Scientist: The target is the Clp protease protein ClpS from a Lentimicrobiaceae bacterium, possibly just one domain of it: MGTKEKTSVTPEVVEKEADLKNLILYNDDYNTFDFIIDSLVEVCGHDHNQAENCAIIAHHKGKCHIKKGNMDVIRPIYVEMTNRQITVEIV

The starting binder is a nanobody, numbered sequentially along its chain rather than by an antibody scheme: QVQLQESGGGLVQPGGSLRLSCAASGSISGIVFMGWYRQPPGKQREWVATIFKSGRINYADSVKGRFAISRDNAKNTVYLQMNDLKPEDTAVYYCNAILSDGSSWGQGTQVTVSS

Predicted complex (target, then binder):
Amino acid sequence: MGTKEKTSVTPEVVEKEADLKNLILYNDDYNTFDFIIDSLVEVCGHDHNQAENCAIIAHHKGKCHIKKGNMDVIRPIYVEMTNRQITVEIV
Amino acid sequence: QVQLQESGGGLVQPGGSLRLSCAASGSISGIVFMGWYRQPPGKQREWVATIFKSGRINYADSVKGRFAISRDNAKNTVYLQMNDLKPEDTAVYYCNAILSDGSSWGQGTQVTVSS
Repeated sequence: MGTKEKTSVTPEVVEKEADLKNLILYNDDYNTFDFIIDSLVEVCGHDHNQAENCAIIAHHKGKCHIKKGNMDVIRPIYVEMTNRQITVEIV
Repeated sequence: QVQLQESGGGLVQPGGSLRLSCAASGSISGIVFMGWYRQPPGKQREWVATIFKSGRINYADSVKGRFAISRDNAKNTVYLQMNDLKPEDTAVYYCNAILSDGSSWGQGTQVTVSS
């Protein structure tokens, strides 16, 4: 006797692990720490401590992970950071 | 924690205009940016426009010059003014809000451009 699966209708978009992207900040020689920190707060939604830590990590290690999400989240951030001439990559 | 309600969709002839509204309520102080997306029939959802808390705005190339996003902070409402509408603008339009640790989406409003 088979198990009858419960049917539900969900209007929400369901995120899958394979659909999640990562936004990586790279170190650069053009932007000040304050500008990077302000941008991480304003565009990515970091609190100041998180943004400062990411800026420091990018400076010392060359790069830092700054946001994870589907492309609906990542694309607006990528566009704005790139428009600010901040080097970011979607992976 | 953030609830979004879209309104303003409908049926319009080519060349016409519509203004969509997205009212935000709940824990709105945590919103980093808001934007509009659309899902045309049988296609994947696509980005349309974004407005950041700072007031910076970006548009998809396909709507630049025809659509204008704006915000009324007193009403916690974001608008999408859509001018010179074309049949390819037919879609369900979704408002979204991005927070530091999540996102919120409205239920969508249908825009149909047809003669």

How does it sit?

Colleague: Nothing here is measured; both structures and outcomes are computed predictions. The nanobody lies mainly against helices. Its Phe33, Thr50 and Phe52 cover the target's Val43, Pro76, Ile77 and Glu80, while its Arg56 and Asn58 make polar contacts around Glu80. CDR3 reaches the target's Gly45, Lys67 and Val73. The framework contributes too: Tyr37, Arg45 and Trp105 gather around the target's Asp72, and Trp47 meets its Arg75.

Scientist: Binder Arg56, in CDR2, forms a salt bridge with the target's Glu80 and lies near its like-charged Arg84. True or false: p.Arg56Tyr makes a weaker predicted binder.

Colleague: True, far weaker. The model cannot place this candidate reliably, so there are no contacts to interpret. A broad, rigid ring may fit poorly where a flexible chain lay.

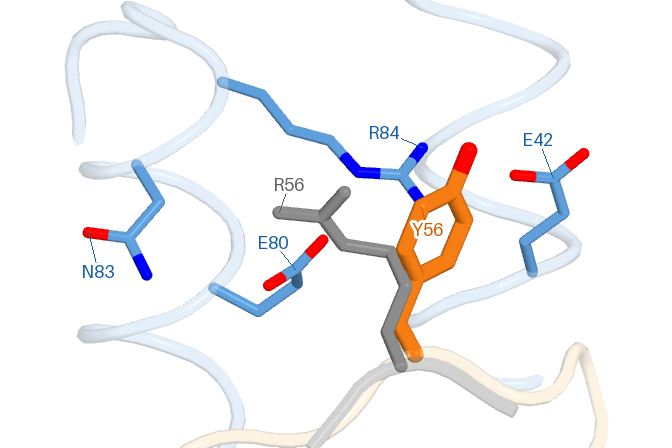
The mutation p.Arg56Tyr near target Glu80, Asn83 and Arg84, with the old side chain gray, the new one orange and target residues blue. These views use one predicted model apiece and draw its polar contacts as dashes; the text goes by what most predictions agree on, which may be fewer bonds.

Scientist: Binder Lys53, also in CDR2, makes no lasting contact with the target. Does p.Lys53Ser improve predicted binding over the starting design?

Colleague: Yes, it improves, and this becomes the current lead. Serine makes no lasting contact either, so the interface doesn't explain the gain. An effect on loop shape or overall charge is possible.

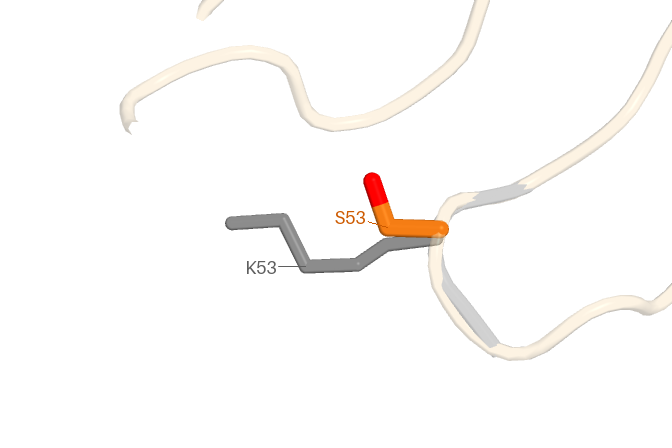
The mutation p.Lys53Ser, with no target residue close enough to draw.

Scientist: Next door, binder Ser54 only grazes the target's Glu42 and Arg84. Is p.Ser54Val predicted to be better, worse or the same as the current lead?

Colleague: Much better, and it is carried forward. Valine rests against Glu42. Glutamate has a hydrocarbon stretch beneath its charged tip, and a compact nonpolar side chain plausibly covers that well.

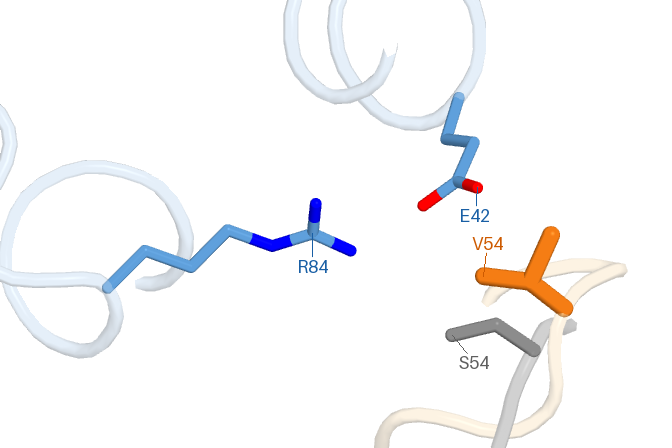
The mutation p.Ser54Val beside target Glu42 and Arg84.

Scientist: Back to binder Arg56 and its salt bridge to target Glu80. Does p.Arg56Ser leave predicted affinity intact?

Colleague: Yes, essentially intact, though the current lead keeps arginine. Serine hydrogen-bonds to Glu80 instead. That bond, with relief from repulsion by Arg84, may offset the lost salt bridge. It also suggests that tyrosine's trouble was more than missing charge.

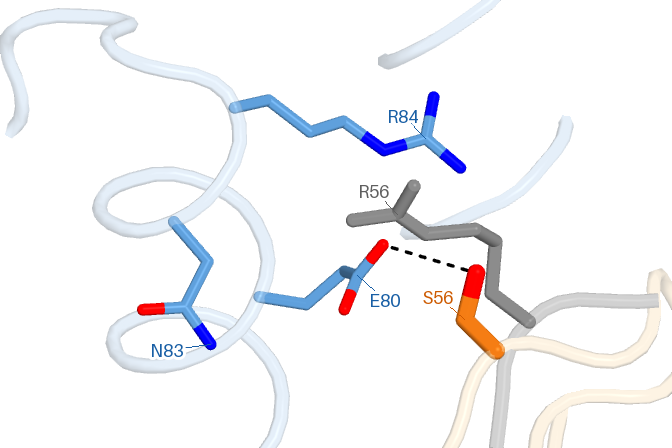
The mutation p.Arg56Ser with target Glu80, Asn83 and Arg84.

Scientist: Binder Val32, in CDR1, touches the target's Val43 and loop residue Gly45. Suppose p.Val32Met is introduced. What happens to binding?

Colleague: It is predicted to weaken, so valine stays. Methionine meets Cys44 and Gly45 but not Val43, and the binder's Ser100 loses touch with Gly45. The longer chain may disturb how CDR1 and CDR3 share that loop.

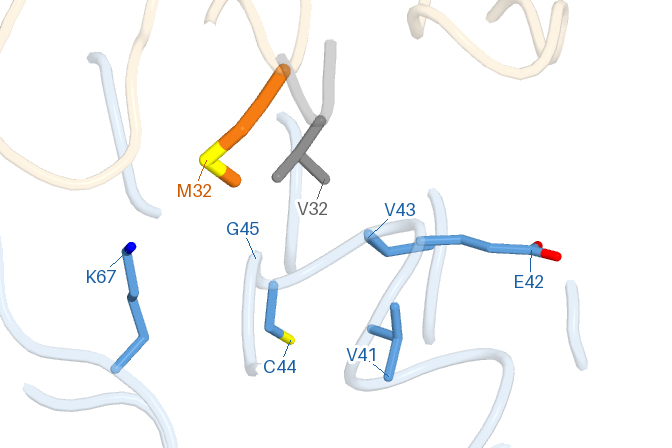
The mutation p.Val32Met with target Val43, Cys44, Gly45 and Lys67.

Scientist: Binder Val54 leans against target Glu42. Verdict on p.Val54Lys?

Colleague: Detrimental in the prediction. Lysine still touches Glu42 but forms no salt bridge with it. An opposite charge nearby doesn't guarantee pairing, and a long, mobile chain probably fits less snugly than valine.

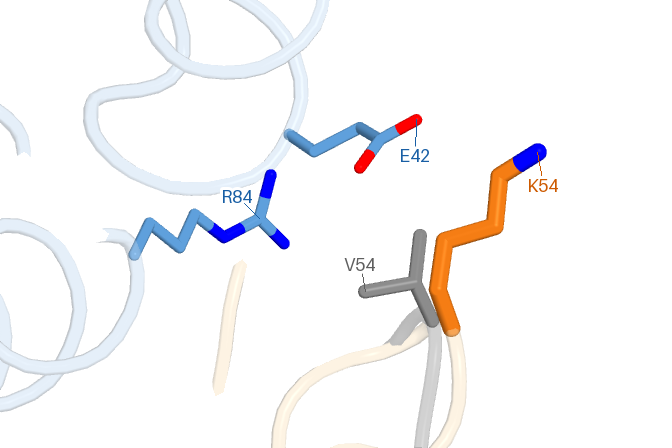
The mutation p.Val54Lys near target Glu42 and Arg84.

Scientist: Return to binder Val32, against target Val43 and Gly45. True or false: p.Val32Ile weakens predicted binding.

Colleague: False; it hardly shifts, and the current lead is unchanged. Isoleucine keeps the Gly45 contact, though not the one with Val43. Like valine, it is nonpolar and branches close to the backbone, which may be what this spot needs.

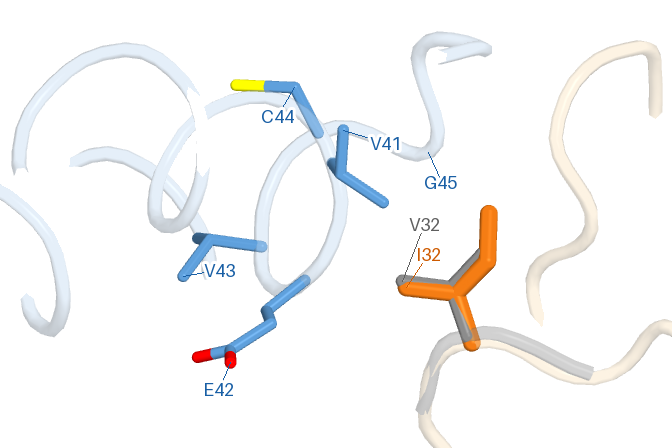
The mutation p.Val32Ile alongside the target stretch from Val41 to Gly45.

Scientist: Binder Ile98, in CDR3, lies against Val73 on a target helix. Compared with the current lead, does p.Ile98Lys improve predicted binding?

Colleague: No, it declines sharply. Lysine still reaches Val73, but it brings a positive charge close to the target's Lys67. Repulsion between them is the likely cost.

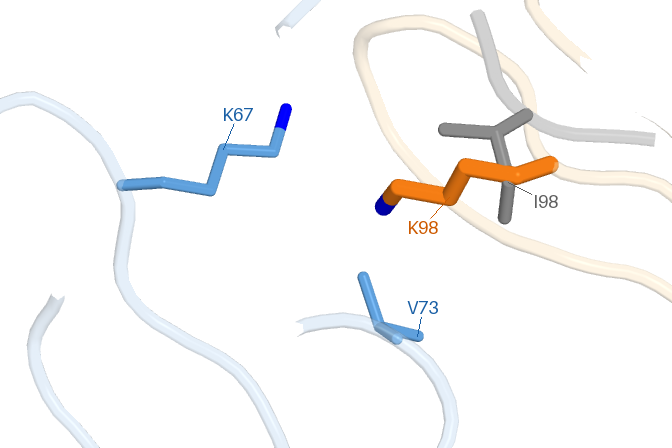
The mutation p.Ile98Lys with target Lys67 and Val73.

Scientist: Binder Phe33, in CDR1, covers the target's Pro76 and Ile77. Does p.Phe33Tyr come out better, worse or the same?

Colleague: Worse, by the prediction. Tyrosine retains those contacts and adds a hydrogen bond to the backbone of Val73. Burying a hydroxyl means stripping away its water, and the new bond may not repay that in such a nonpolar patch.

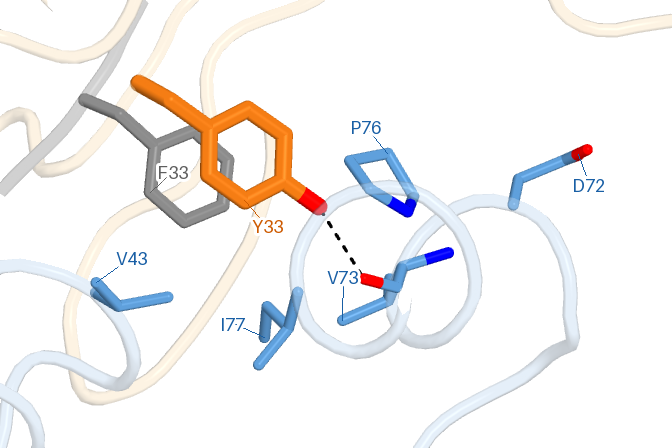
The mutation p.Phe33Tyr among target Val73, Pro76 and Ile77.

Scientist: Binder Asn58 touches target Val79 and hydrogen-bonds to Glu80 and Asn83. Does predicted affinity survive p.Asn58Met?

Colleague: No, it drops steeply, and no dependable binding arrangement emerges. Methionine is longer and cannot reproduce the amide's hydrogen bonds, so my inference is that those bonds help position the nanobody on this helix.

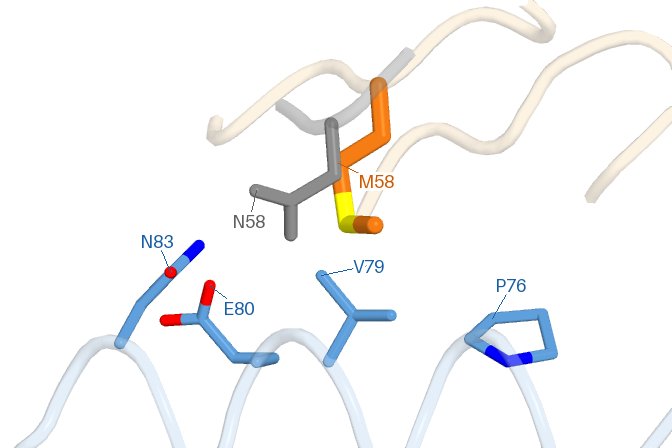
The mutation p.Asn58Met near target Val79, Glu80 and Asn83.

Scientist: Binder Phe52, in CDR2, contacts both Val43 and Glu80 of the target. What would p.Phe52Trp do to binding?

Colleague: It is expected to weaken greatly. The model settles on no convincing complex, so any reason is tentative, but the space between those helical residues may be too tight for a larger ring system.

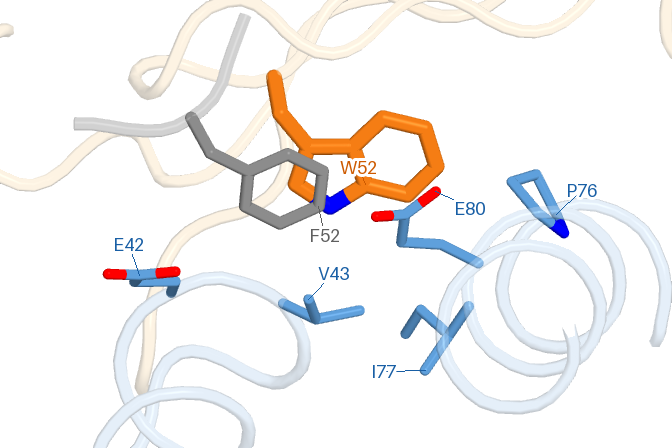
The mutation p.Phe52Trp with target Val43, Pro76, Ile77 and Glu80.

Scientist: Binder Ser100, in CDR3, touches target Gly45 and makes a backbone hydrogen bond to Lys67, on a strand. Verdict on p.Ser100Lys?

Colleague: Neutral in the prediction, so serine stays. Lysine keeps the backbone bond and trades the Gly45 contact for a salt bridge with the target's Asp47. The exchange may simply be even, since salt bridges exposed to water often add little.

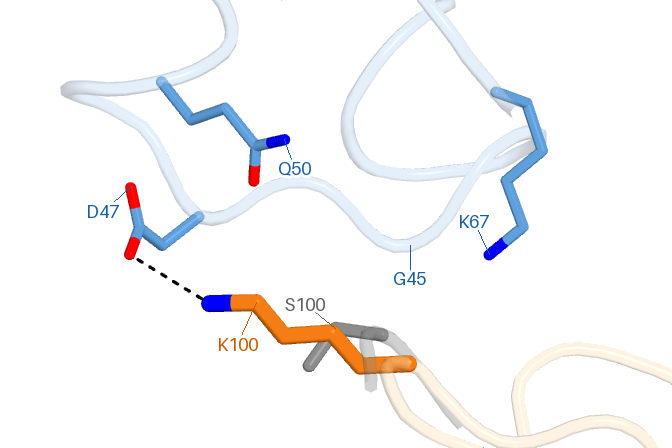
The mutation p.Ser100Lys with target Gly45, Asp47, Gln50 and Lys67.

Scientist: Take binder Val32 again, next to target Val43 and Gly45. True or false: p.Val32His lowers predicted affinity.

Colleague: True, by a wide margin. Histidine keeps those contacts and hydrogen-bonds to the backbone of Glu42, Val43 and Gly45. But the binder's Ser100 loses both its Gly45 contact and its bond to Lys67. The ring seems to make room for itself at CDR3's expense.

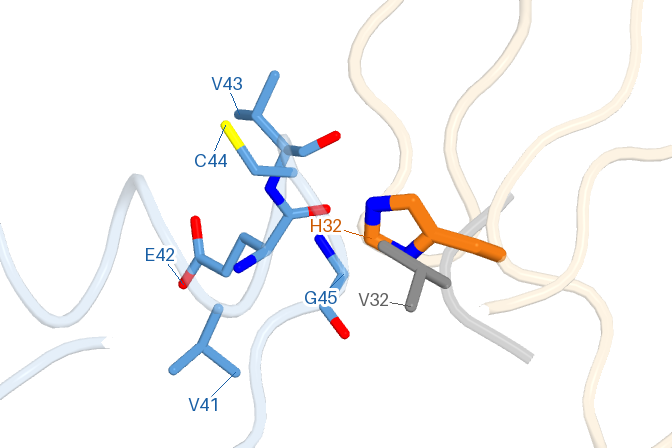
The mutation p.Val32His beside target Glu42, Val43, Cys44 and Gly45.

Scientist: Binder Phe52 sits against target Val43 and Glu80. Does p.Phe52Tyr improve on the current lead's predicted binding?

Colleague: No, it falls a long way. Tyrosine still meets Glu80, but leaves Val43 for Pro76 and hydrogen-bonds to that proline's backbone. Taken with tryptophan, this suggests a site with little room for anything beyond phenylalanine's plain ring.

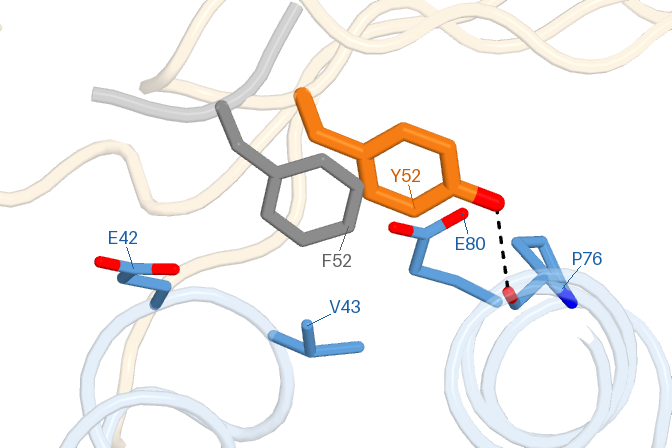
The mutation p.Phe52Tyr with target Val43, Pro76 and Glu80.

Scientist: Binder Val54 has target Glu42 as its partner. Is p.Val54Leu better, worse or the same?

Colleague: Predicted binding is much worse. Leucine also touches Glu42, so the contacts don't explain the drop. Since valine outdoes serine, lysine and leucine, its short, branched shape probably matters more than hydrophobicity alone.

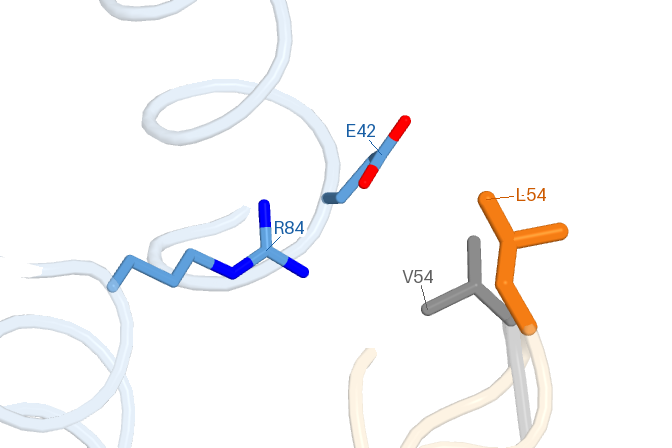
The mutation p.Val54Leu near target Glu42 and Arg84.

Scientist: Binder Ile98 rests on target Val73. Does p.Ile98Gln leave predicted affinity as it is?

Colleague: No, it increases, and this candidate becomes the current lead. Glutamine keeps the Val73 contact, and the binder's Trp47 now also reaches the target's Pro76. A neutral polar group may suit the neighborhood of Lys67 without the repulsion lysine brought, and the nanobody may settle a little differently.

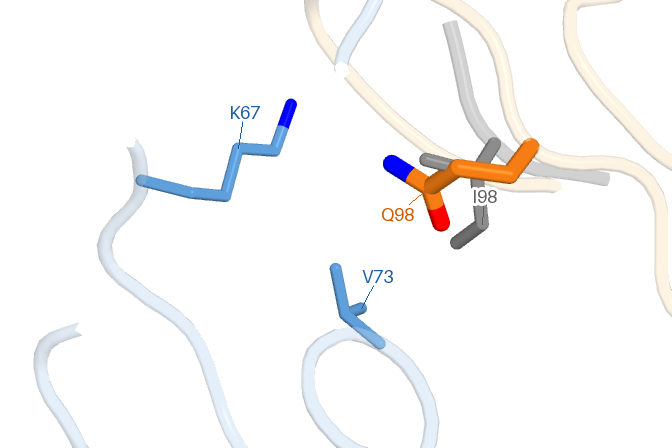
The mutation p.Ile98Gln with target Lys67 and Val73.

Scientist: Binder Thr50, in CDR2, touches target Pro76. Suppose we have p.Thr50Trp. What happens?

Colleague: Predicted binding weakens severely, and the model finds no trustworthy placement. Threonine is small and already reaches the helix, so tryptophan probably has nowhere to go without pushing the proteins apart.

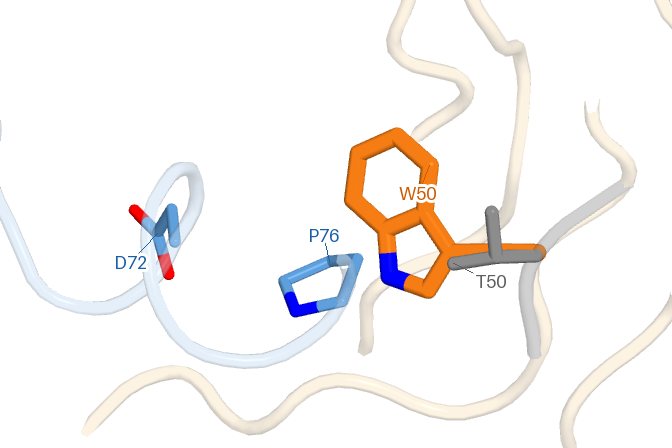
The mutation p.Thr50Trp, overlaid on the earlier design's pose, with target Asp72 and Pro76.

Scientist: Binder Ser100 meets target Gly45 and bonds through the backbone to Lys67. Verdict on p.Ser100Asn?

Colleague: Neutral for predicted binding, and the current lead stands. Asparagine preserves both interactions. Serine, lysine and asparagine all keep the backbone bond, which may be why the side chain matters so little.

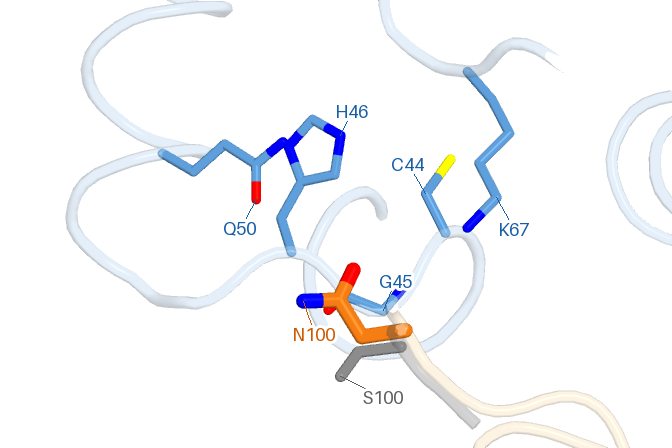
The mutation p.Ser100Asn near target Gly45, His46, Gln50 and Lys67.

Scientist: With Gln98 now in place, binder Val32 still touches target Val43 and Gly45. True or false: p.Val32Ile weakens predicted binding in this background.

Colleague: False; again it scarcely moves, and valine is retained. Isoleucine contacts Gly45 without Val43, as before, so its similar shape seems to serve equally well.

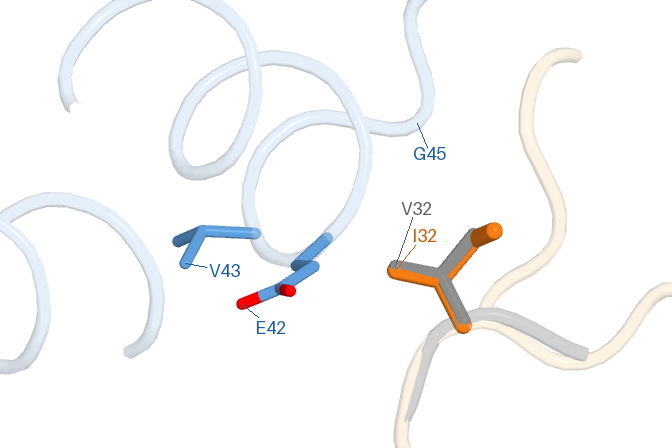
The mutation p.Val32Ile with target Glu42, Val43 and Gly45.

Scientist: Which design comes out best overall?

Colleague: The one carrying p.Lys53Ser, p.Ser54Val and p.Ile98Gln. It is predicted to bind far better than the starting design, with a confidently modelled interface in which the binder's Trp47 spans the target's Arg75, Pro76 and Val79. Its sequence is: QVQLQESGGGLVQPGGSLRLSCAASGSISGIVFMGWYRQPPGKQREWVATIFSVGRINYADSVKGRFAISRDNAKNTVYLQMNDLKPEDTAVYYCNAQLSDGSSWGQGTQVTVSS

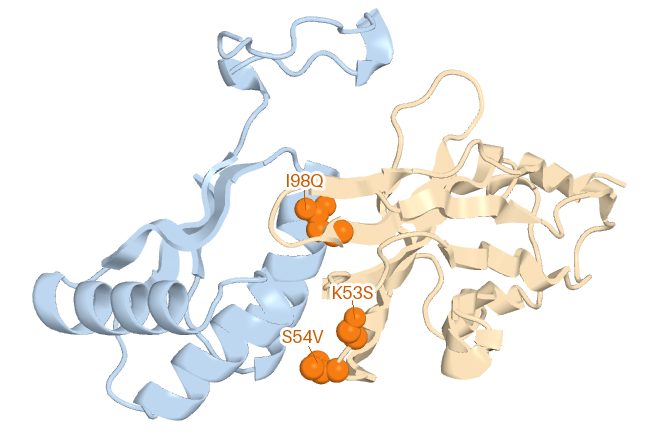
The final complex, with the target pale blue, the binder pale orange and side chains that differ from the start as orange spheres.

Scientist: So what does this target want from a binder?

Colleague: The predictions favor a close-fitting core: binder Phe33 and Phe52 over the target's Val43, Pro76 and Ile77, a small residue like Thr50 against Pro76, and Asn58 hydrogen-bonding to Glu80 and Asn83. The framework contacts around the target's Asp72 persist, though no candidate tests them.

Around that core, they favor valine at binder position 54 against Glu42, valine or isoleucine at 32 against Gly45, and neutral glutamine at 98 against Val73. Serine is preferred to lysine at 53, for unclear reasons. Position 56 accepts arginine or serine as a partner for Glu80, and 100 tolerates varied polar side chains while its backbone bond to Lys67 holds.

They disfavor bulky rings at binder positions 50 and 56, larger or hydroxyl-bearing replacements for the phenylalanines, methionine at 58, methionine or histidine at 32, longer chains at 54, and positive charge at 98. Extra hydrogen bonds bring no predicted gain here when the side chain supplying them fits less well.